# A minibinder for an ArsR family regulator

An arginine stands at the edge of a largely hydrophobic, helical surface on the target, an ArsR family transcriptional regulator from Comamonadaceae. Its long side chain offers a binder both a positive charge to pair with and a hydrocarbon stem to lean against.

Target sequence: MTSPRETAAAACIDALDSAFFKALSEPARVAILRVLVLQGRADVGSIAEQVPQDRSVVARHLQVLERARILRSETEGRHTFYAIDGDGVLEQMKALTTLLQTLQPLCCPR

Starting binder: MSEEEELKKAIEELREEVLEAIEKSSSIKSVMAFLSYIAAEYAIKKGDFEDAKFFIKNIKKLLKN

Here is the predicted structure of the unmutated complex.
Amino acid sequence: MTSPRETAAAACIDALDSAFFKALSEPARVAILRVLVLQGRADVGSIAEQVPQDRSVVARHLQVLERARILRSETEGRHTFYAIDGDGVLEQMKALTTLLQTLQPLCCPR
Amino acid sequence: MSEEEELKKAIEELREEVLEAIEKSSSIKSVMAFLSYIAAEYAIKKGDFEDAKFFIKNIKKLLKN
Repeated sequence: MTSPRETAAAACIDALDSAFFKALSEPARVAILRVLVLQGRADVGSIAEQVPQDRSVVARHLQVLERARILRSETEGRHTFYAIDGDGVLEQMKALTTLLQTLQPLCCPR
Repeated sequence: MSEEEELKKAIEELREEVLEAIEKSSSIKSVMAFLSYIAAEYAIKKGDFEDAKFFIKNIKKLLKN
């Protein structure tokens, strides 16, 4: 038998294990995201010039962020550019904050 | 001034503080403020002003301004 508190706790843990939250738990990926907020859109090389990680590591981080719907890519000719997926971030932030607000009375009573 | 213009001004006033916070720290507060900034900016662009207001308030709370 599962109590309402146990159900809420499980939902909170599941939200933290989400692809969205996991993608942003790595500081290197947050730094990459900051670069894209400042520049708008950029390719792998341009991003790699602004972070400590090498090009291959940056490319892998960008793929993780794209799979999590935080970034999107667009190919123009022979170049692939990454930019913020605004719809993805907004949708996922709304879902996350709604879940946390529902759980607050059960996890952090006020 | 229009609601859109008010929200754009509010987010612009928070931009430097949000970006400085995430540059100095990867704390959960800084990351959540940064994500709220991205969400607010895009919500304004989409005309979703209630969402924008929600995330702007969230930024301010997380940064304690």

All structures and outcomes here were computed, and none came from an assay.

In the 65-residue starting binder, helix 1 met that arginine, target R34. Helix 2 lay across the hydrophobic surface, from target F21 to target L90, and helix 3 lay beside target K94 and T97. Each design made substitutions in the best binder so far, called the incumbent, and was compared with it.

## 1. A33L and Y37F

In helix 2 of the binder, A33 had no lasting contact with the target, and Y37 only grazed target V37. With A33L and Y37F, the binder was predicted to bind far worse, and the incumbent stayed.

Neither new side chain held on to the target. Binder L19 lost its backbone hydrogen bond to target R34, and binder I38 left target V37. The contacts do not readily explain so large a loss.

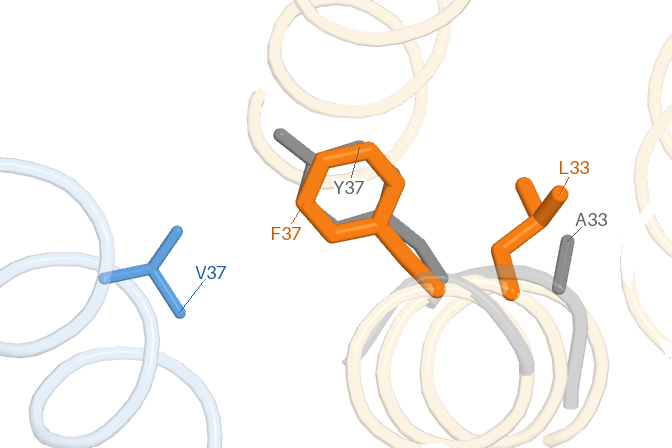
Y37F and A33L near target V37, with old side chains in gray, new ones in orange and target residues in blue. In every panel, a dashed line is a polar contact in that particular model; the text goes by what most predictions agree on, which may be fewer bonds.

## 2. I28T and D51R

Binder I28, in helix 2, rested on target F21, while binder D51, in helix 3, formed a salt bridge with target K94. Versus the incumbent, I28T with D51R bound about equally well in the prediction and was not adopted.

The threonine lost touch with the target, and the arginine lay against target K94, like charge beside like. Both original interactions seemed dispensable, perhaps because an exposed salt bridge gains little over solvation by water.

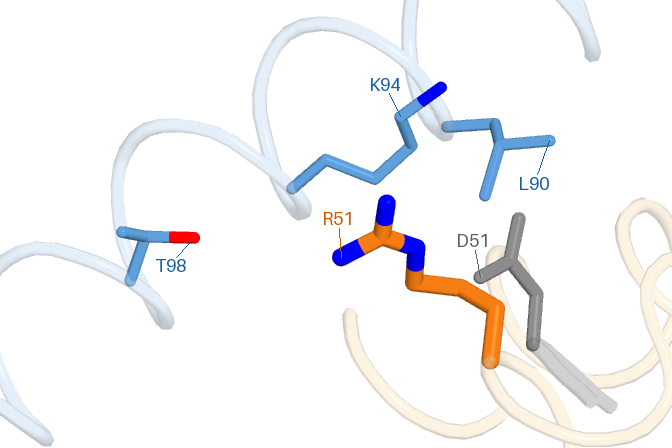
D51R with target L90, K94 and T98.

## 3. I38L and F55E

Binder I38, in helix 2, touched target V37 and V89; binder F55, in helix 3, covered target L90, M93 and K94. The status of I38L with F55E was a large fall in predicted affinity, leaving the incumbent in place.

No reliable pose emerged. Putting a carboxylate against leucine and methionine was a plausible cause, though the altered branching at position 38 could have contributed.

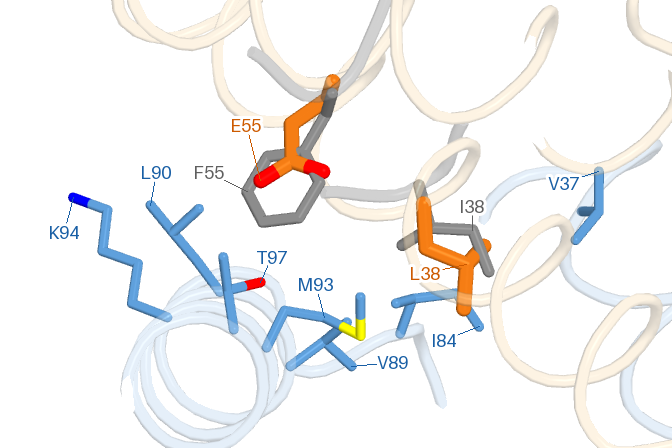
I38L and F55E with target V37, I84, V89, L90, M93, K94 and T97.

## 4. L19F and F34Y

Binder L19, in helix 1, made a backbone hydrogen bond to target R34, and binder F34, in helix 2, lay against target L33, R34 and V37. As for L19F with F34Y, the binder ended up with weaker predicted binding and was set aside.

Binder F19 reached target R34, V37 and L38. Binder Y34 touched target L24 and L33 and hydrogen-bonded to the backbone of target R34. Binder I22 and E23, however, no longer nestled against that arginine, suggesting that the larger side chains displaced useful packing.

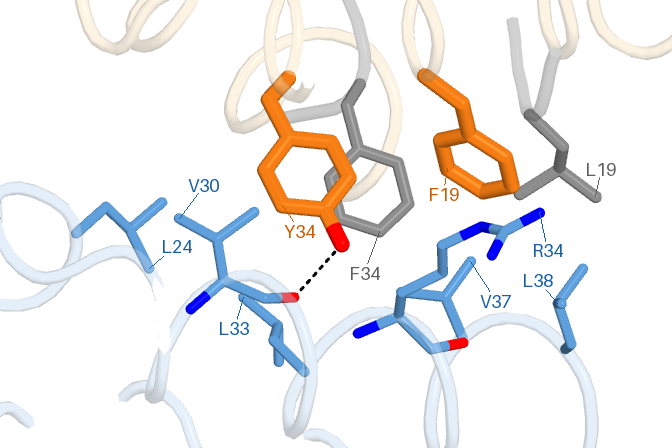
F34Y and L19F with target L24, V30, L33, R34, V37 and L38.

## 5. E23D and N58K

Binder E23, in helix 1, leaned on target R34 and formed a salt bridge with it; binder N58, in helix 3, brushed target T97. Versus the incumbent, E23D with N58K was computed to bind about as well, so nothing was carried forward.

The shorter acid kept both interactions with the arginine, which apparently accepted either length. The lysine found no steady partner, and the backbone hydrogen bond from binder L19 disappeared without evident cost.

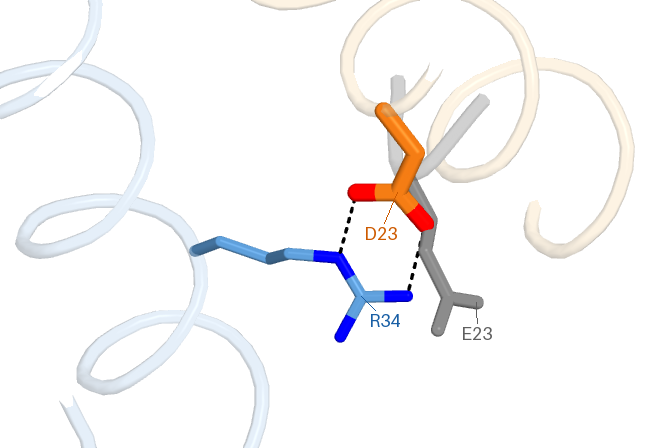
E23D with target R34.

## 6. S36Y and Y42W

In helix 2, binder S36 scarcely reached target M93. Binder Y42 lay over target G86, D87 and L90 and hydrogen-bonded to the aspartate. With S36Y and Y42W, predicted affinity improved, and this design became the incumbent.

Binder Y36 settled against target M93, while binder W42 covered target G86 and L90 without the hydrogen bond. Binder D48 gained a salt bridge to target K94, and binder A43 drew back from target L90. Broader aromatic cover probably helped, since methionine packs well against rings and glycine leaves room for them, but neither substitution was tested alone.

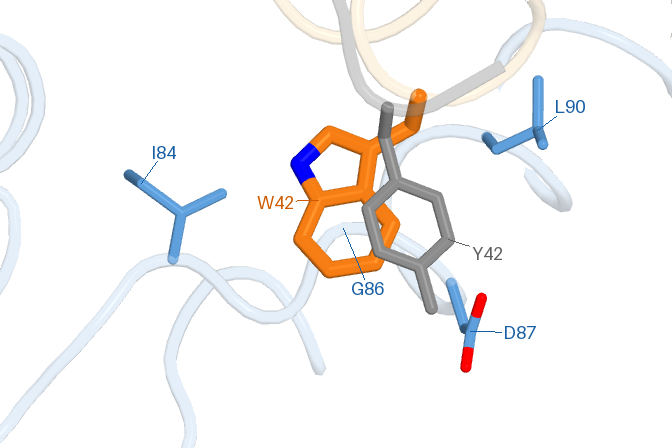
Y42W with target I84, G86, D87 and L90.

## 7. R15E and I38P

Binder R15, in helix 1, hydrogen-bonded to the backbone of target V37, and binder I38 sat among target L33, V37 and V89. As for R15E with I38P, the binder was expected to bind much worse, and both were discarded.

The complex could not be placed with confidence. Proline lacks the amide hydrogen that a helix needs and may have distorted helix 2. Glutamate also could not replace arginine as a hydrogen-bond donor.

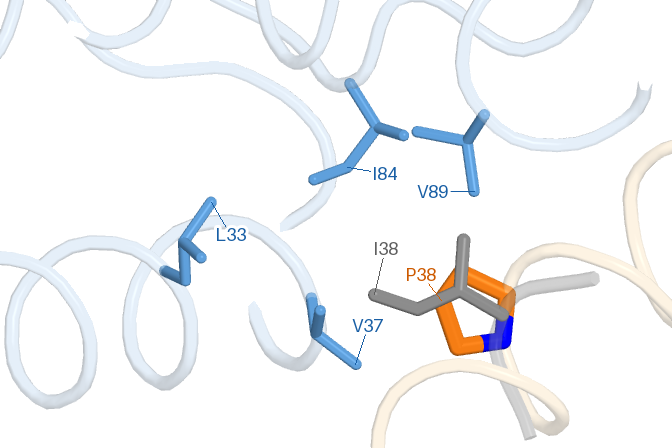
I38P with target L33, V37, I84 and V89.

## 8. I22L, F34Y and Y36R

Binder I22, in helix 1, touched target V30 and R34. Binder F34 met target L33, R34 and V37, and binder Y36 met target M93. Versus the incumbent, I22L, F34Y and Y36R together bound far worse in the model and were dropped.

The pose shifted. Binder L22 moved to target V37 and L38, binder Y34 lay on target V37 and I84, and binder R36 remained at target M93. Binder R15 and L19 lost their hydrogen bonds as others formed farther along helix 1. The new contacts apparently did not repay the displacement.

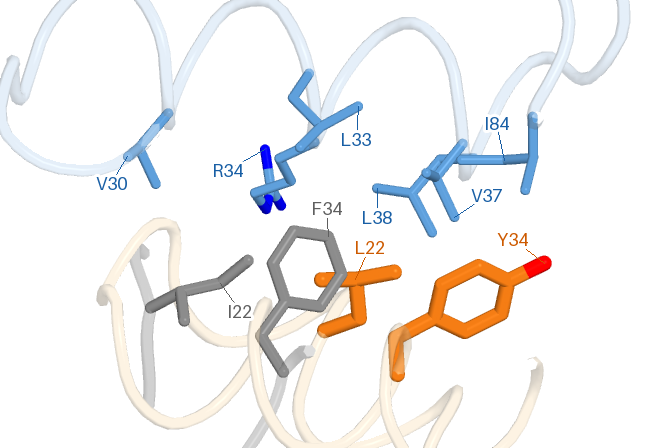
F34Y and I22L with target V30, L33, R34, V37, L38 and I84.

## 9. V31I and F34K

In helix 2, binder V31 lightly touched target L24 and V30, near binder F34 on target L33, R34 and V37. The status of V31I with F34K was sharply diminished predicted affinity, and the incumbent remained.

Binder I31 now met target L33 and R34, while binder K34 kept only target V37. Binder R15 and L19 again lost their hydrogen bonds. A positive charge probably suited this hydrophobic spot beside an arginine poorly, although the isoleucine may have shared the blame.

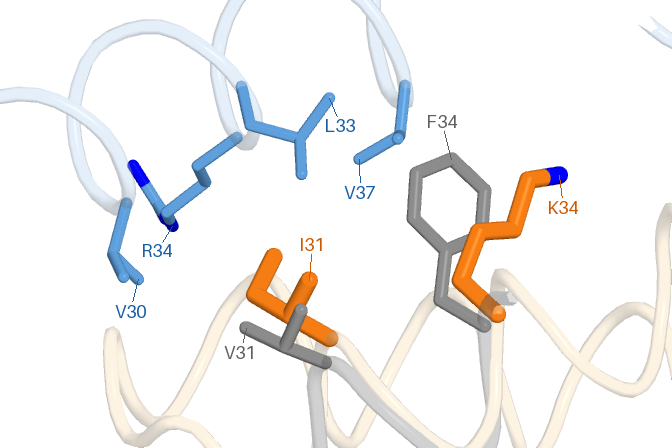
F34K and V31I with target V30, L33, R34 and V37, the old binder superimposed on the new pose.

## 10. I22D and A43F

Binder I22 rested on target V30 and R34, and binder A43, in helix 2, only skimmed target L90. As for I22D with A43F, the binder ended up far weaker by prediction and was not kept.

There was no dependable pose to inspect. Despite the nearby arginine, aspartate may have been a poor replacement for a side chain covering valine and the arginine's stem. Crowding by the phenylalanine was also possible.

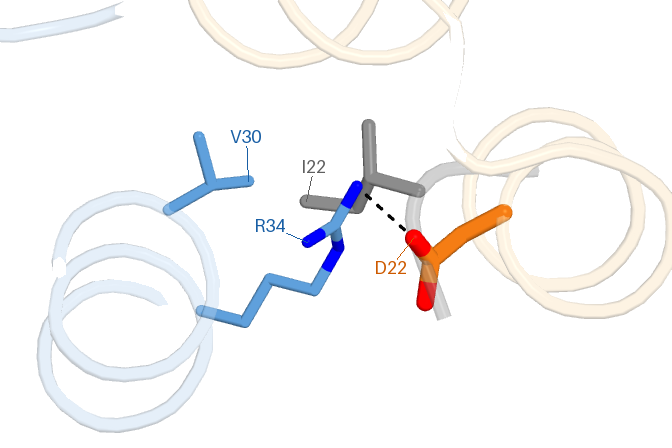
I22D with target V30 and R34.

## 11. M32F and F54L

Binder M32, in helix 2, touched target F21, and binder F54, in helix 3, touched target T97. Versus the incumbent, M32F with F54L was predicted to bind better, and it took over as incumbent.

Binder F32 reached target L16 as well as F21. Binder L54 kept the threonine contact, and binder Y36 gained a hydrogen bond to that same target residue. The ring may have filled its hydrophobic corner more fully, while the smaller leucine may have made room for the tyrosine.

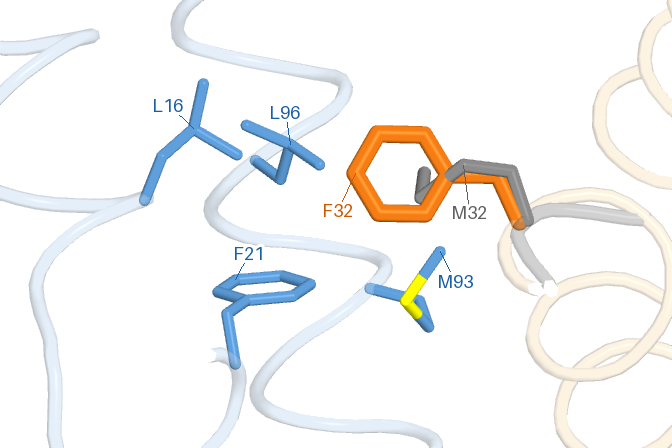
M32F with target L16, F21, M93 and L96.

## 12. R15Q and F55K

Binder R15 by now only grazed target V37 and L38, whereas binder F55 still covered target L90, M93 and K94. With R15Q and F55K, computed affinity fell steeply, and the incumbent was unchanged.

No credible pose was found. As in design 3, a charge had replaced the ring at position 55. That suggested a need for hydrophobic cover there, though neither design isolated the change.

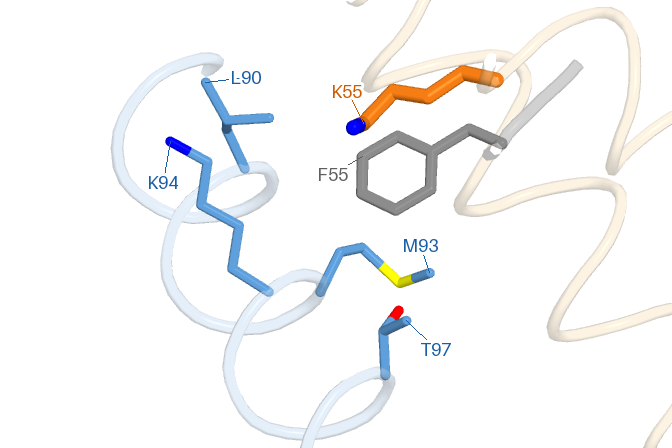
F55K with target L90, M93, K94 and T97.

## 13. F32L and A39L

Binder F32 lay against target L16 and F21, and binder A39, also in helix 2, against target L90 and M93. As for F32L with A39L, the binder was modelled as binding far worse and was passed over.

Binder L32 traded its partners for target M93, and binder L39 added target V89. Farther away, binder L19 and E23 lost their hydrogen bond and salt bridge to target R34, and binder S26 left target P27. Leucine in alanine's tight space may have wedged the partners apart, compounding the loss of the ring.

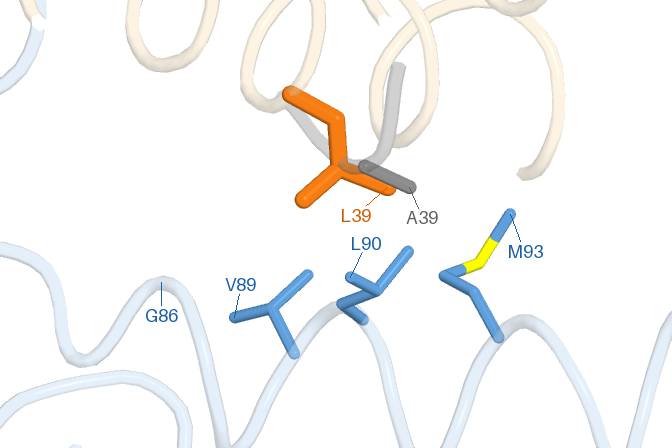
A39L with target G86, V89, L90 and M93.

## 14. F34L, E41D and N58M

Binder F34 touched target L33, R34 and V37. Binder E41, in helix 2, had no persistent contact, and binder N58 just reached target T97. Versus the incumbent, F34L, E41D and N58M together bound better in the prediction, and all were carried forward.

Binder L34 touched only target L33, binder D41 stayed clear, and binder M58 brushed target L100. Elsewhere, binder L19 gained target V37, binder S26 gained target V30, and binder V31 closed on target L24. A smaller, still nonpolar residue at position 34 may have let its neighbours settle closer, though its share was not isolated.

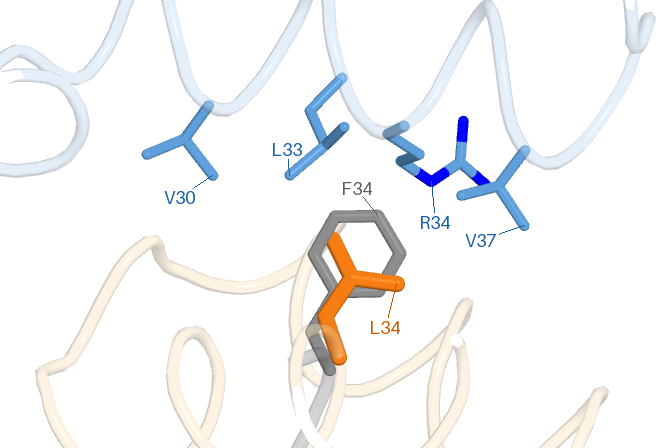
F34L with target V30, L33, R34 and V37.

## 15. F32Y and K46A

Binder F32 now sat among target L16, F21 and L96, and binder K46, in helix 2, formed a salt bridge with target D87. The status of F32Y with K46A was diminished predicted affinity, so the incumbent stood.

Binder Y32 kept target L16 and F21 but not L96. The alanine made no contact, and binder S26 left target V30. Either a hydroxyl in nonpolar surroundings or the missing salt bridge could have accounted for the decline.

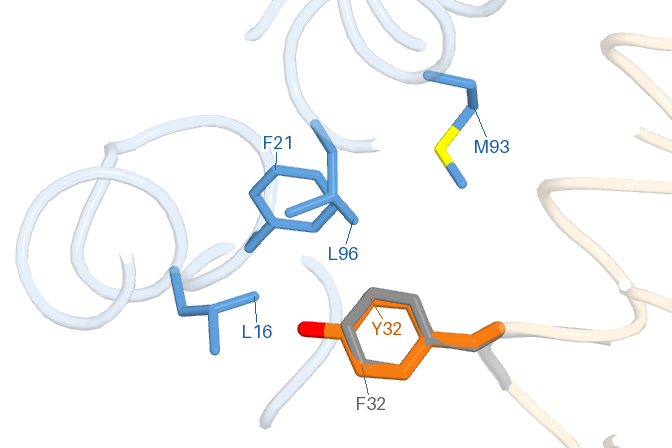
F32Y with target L16, F21, M93 and L96.

## 16. D51W and L54T

Binder D51 paired with target K94, and binder L54 rested on target T97. As for D51W with L54T, the binder was expected to bind about as well as before and did not displace the incumbent.

Binder W51 spread over target K94 and T97, while binder T54 only grazed target T97 and Q101. Binder D48 took up a salt bridge with the lysine. As in design 2, this edge seemed tolerant, here perhaps because neighbours compensated.

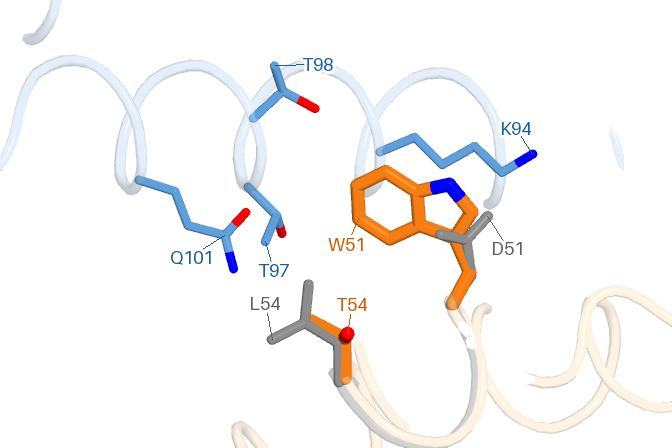
D51W and L54T with target K94, T97, T98 and Q101.

## 17. L34N and Y36M

Binder L34 touched target L33; binder Y36 lay on target M93 and hydrogen-bonded to target T97. Versus the incumbent, L34N with Y36M was computed to bind far worse and was rejected.

The binder changed pose. Its N34 met target V37, and its M36 kept target M93 without the hydrogen bond. Binder I22 slid from target V30 to V37 and L38, which binder L19 vacated. Similar slippage in designs 8 and 9 suggested that a nonpolar position 34 helped hold helix 1 in register.

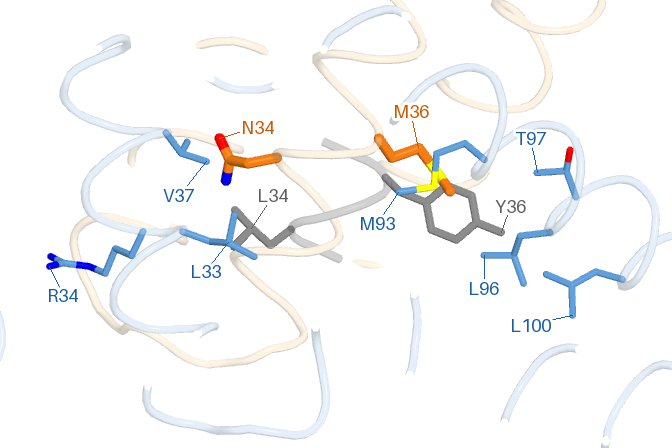
Y36M and L34N with target L33, R34, V37, M93, L96, T97 and L100.

## 18. E23Q, L35Y and I38F

Binder E23 paired with target R34. In helix 2, binder L35 nestled among target F20, F21, L24 and M93, and binder I38 among target L33, V37, I84 and V89. With E23Q, L35Y and I38F, predicted affinity dropped greatly, and none was retained.

Binder Q23 offered the arginine a hydrogen bond in place of the salt bridge. Binder Y35 added target I70 and a hydrogen bond to the backbone of target F20, while binder F38 lost target V89. The rings may have been too bulky for these hollows, and the lost charge may also have mattered.

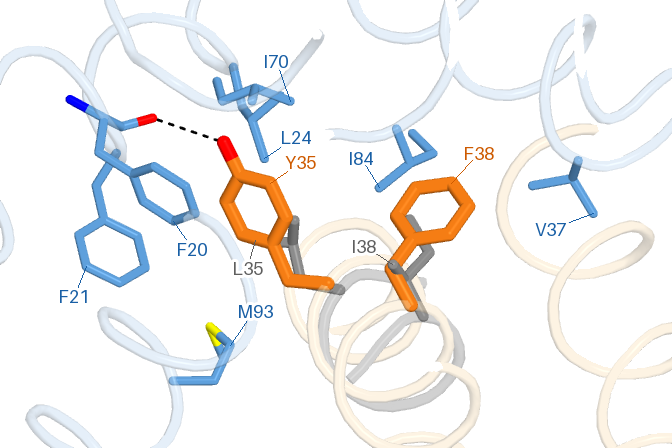
L35Y and I38F with target F20, F21, L24, V37, I70, I84 and M93.

## 19. F32Y and W42N

Binder F32 touched target L16, F21 and L96. Binder W42 covered target G86, D87 and L90 and by now hydrogen-bonded to the aspartate. As for F32Y with W42N, the binder ended up with weaker predicted binding, and the incumbent held.

This time binder Y32 kept all the phenylalanine's partners. Binder N42 touched target G86 and L90 but lost D87, and binder K46 gained target L90. Reduced cover at position 42 was a likely cost, as was the hydroxyl shared with design 15.

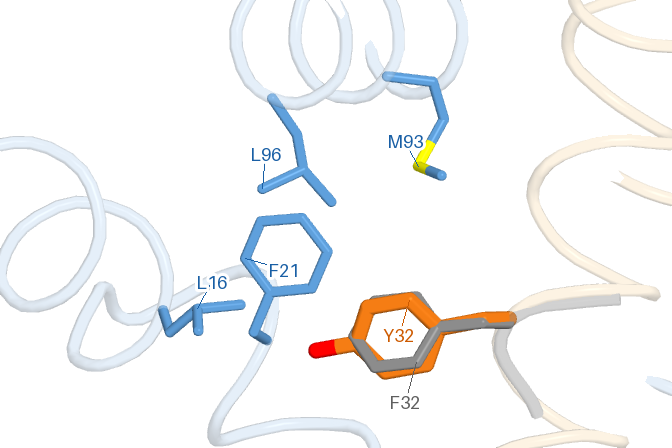
F32Y with target L16, F21, M93 and L96.

## What the target asked of a binder

The best binder was design 14, carrying M32F, F34L, S36Y, E41D, Y42W, F54L and N58M. It had a confidently modelled interface and was predicted to bind far better than the start.

Final binder: MSEEEELKKAIEELREEVLEAIEKSSSIKSVFALLYYIAADWAIKKGDFEDAKLFIKMIKKLLKN

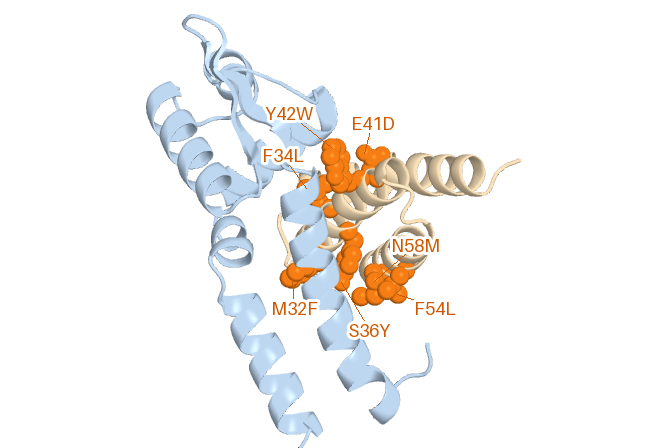
The whole final complex, with the target in pale blue, the binder in pale orange and side chains that differ from the start as orange spheres.

Because substitutions came in groups, the preferences at single positions remained inferences. The predictions favored a hydrophobic helix 2 matched in size to the target: binder L34, L35 and I38 against the surface formed by target F20, L24, L33 and V89, and a small A39 against target L90 and M93. Around these they favored aromatic rings, with binder F32 at target L16 and F21, Y36 at target M93 and T97, W42 over target G86 and L90, and F55 over target L90 and M93.

At target R34, they favored a nonpolar binder I22 beside an acid of either length at position 23. Binder K46 supplied a partner for target D87, while positions 28, 51 and 54 tolerated change.

They disfavored designs with charge at binder positions 22 or 55, polar groups at 32 or 34, extra bulk at 35, 38 or 39, or proline within helix 2. Added contacts were no guarantee of better predicted binding, particularly when they disturbed the hold of helix 1 on target R34.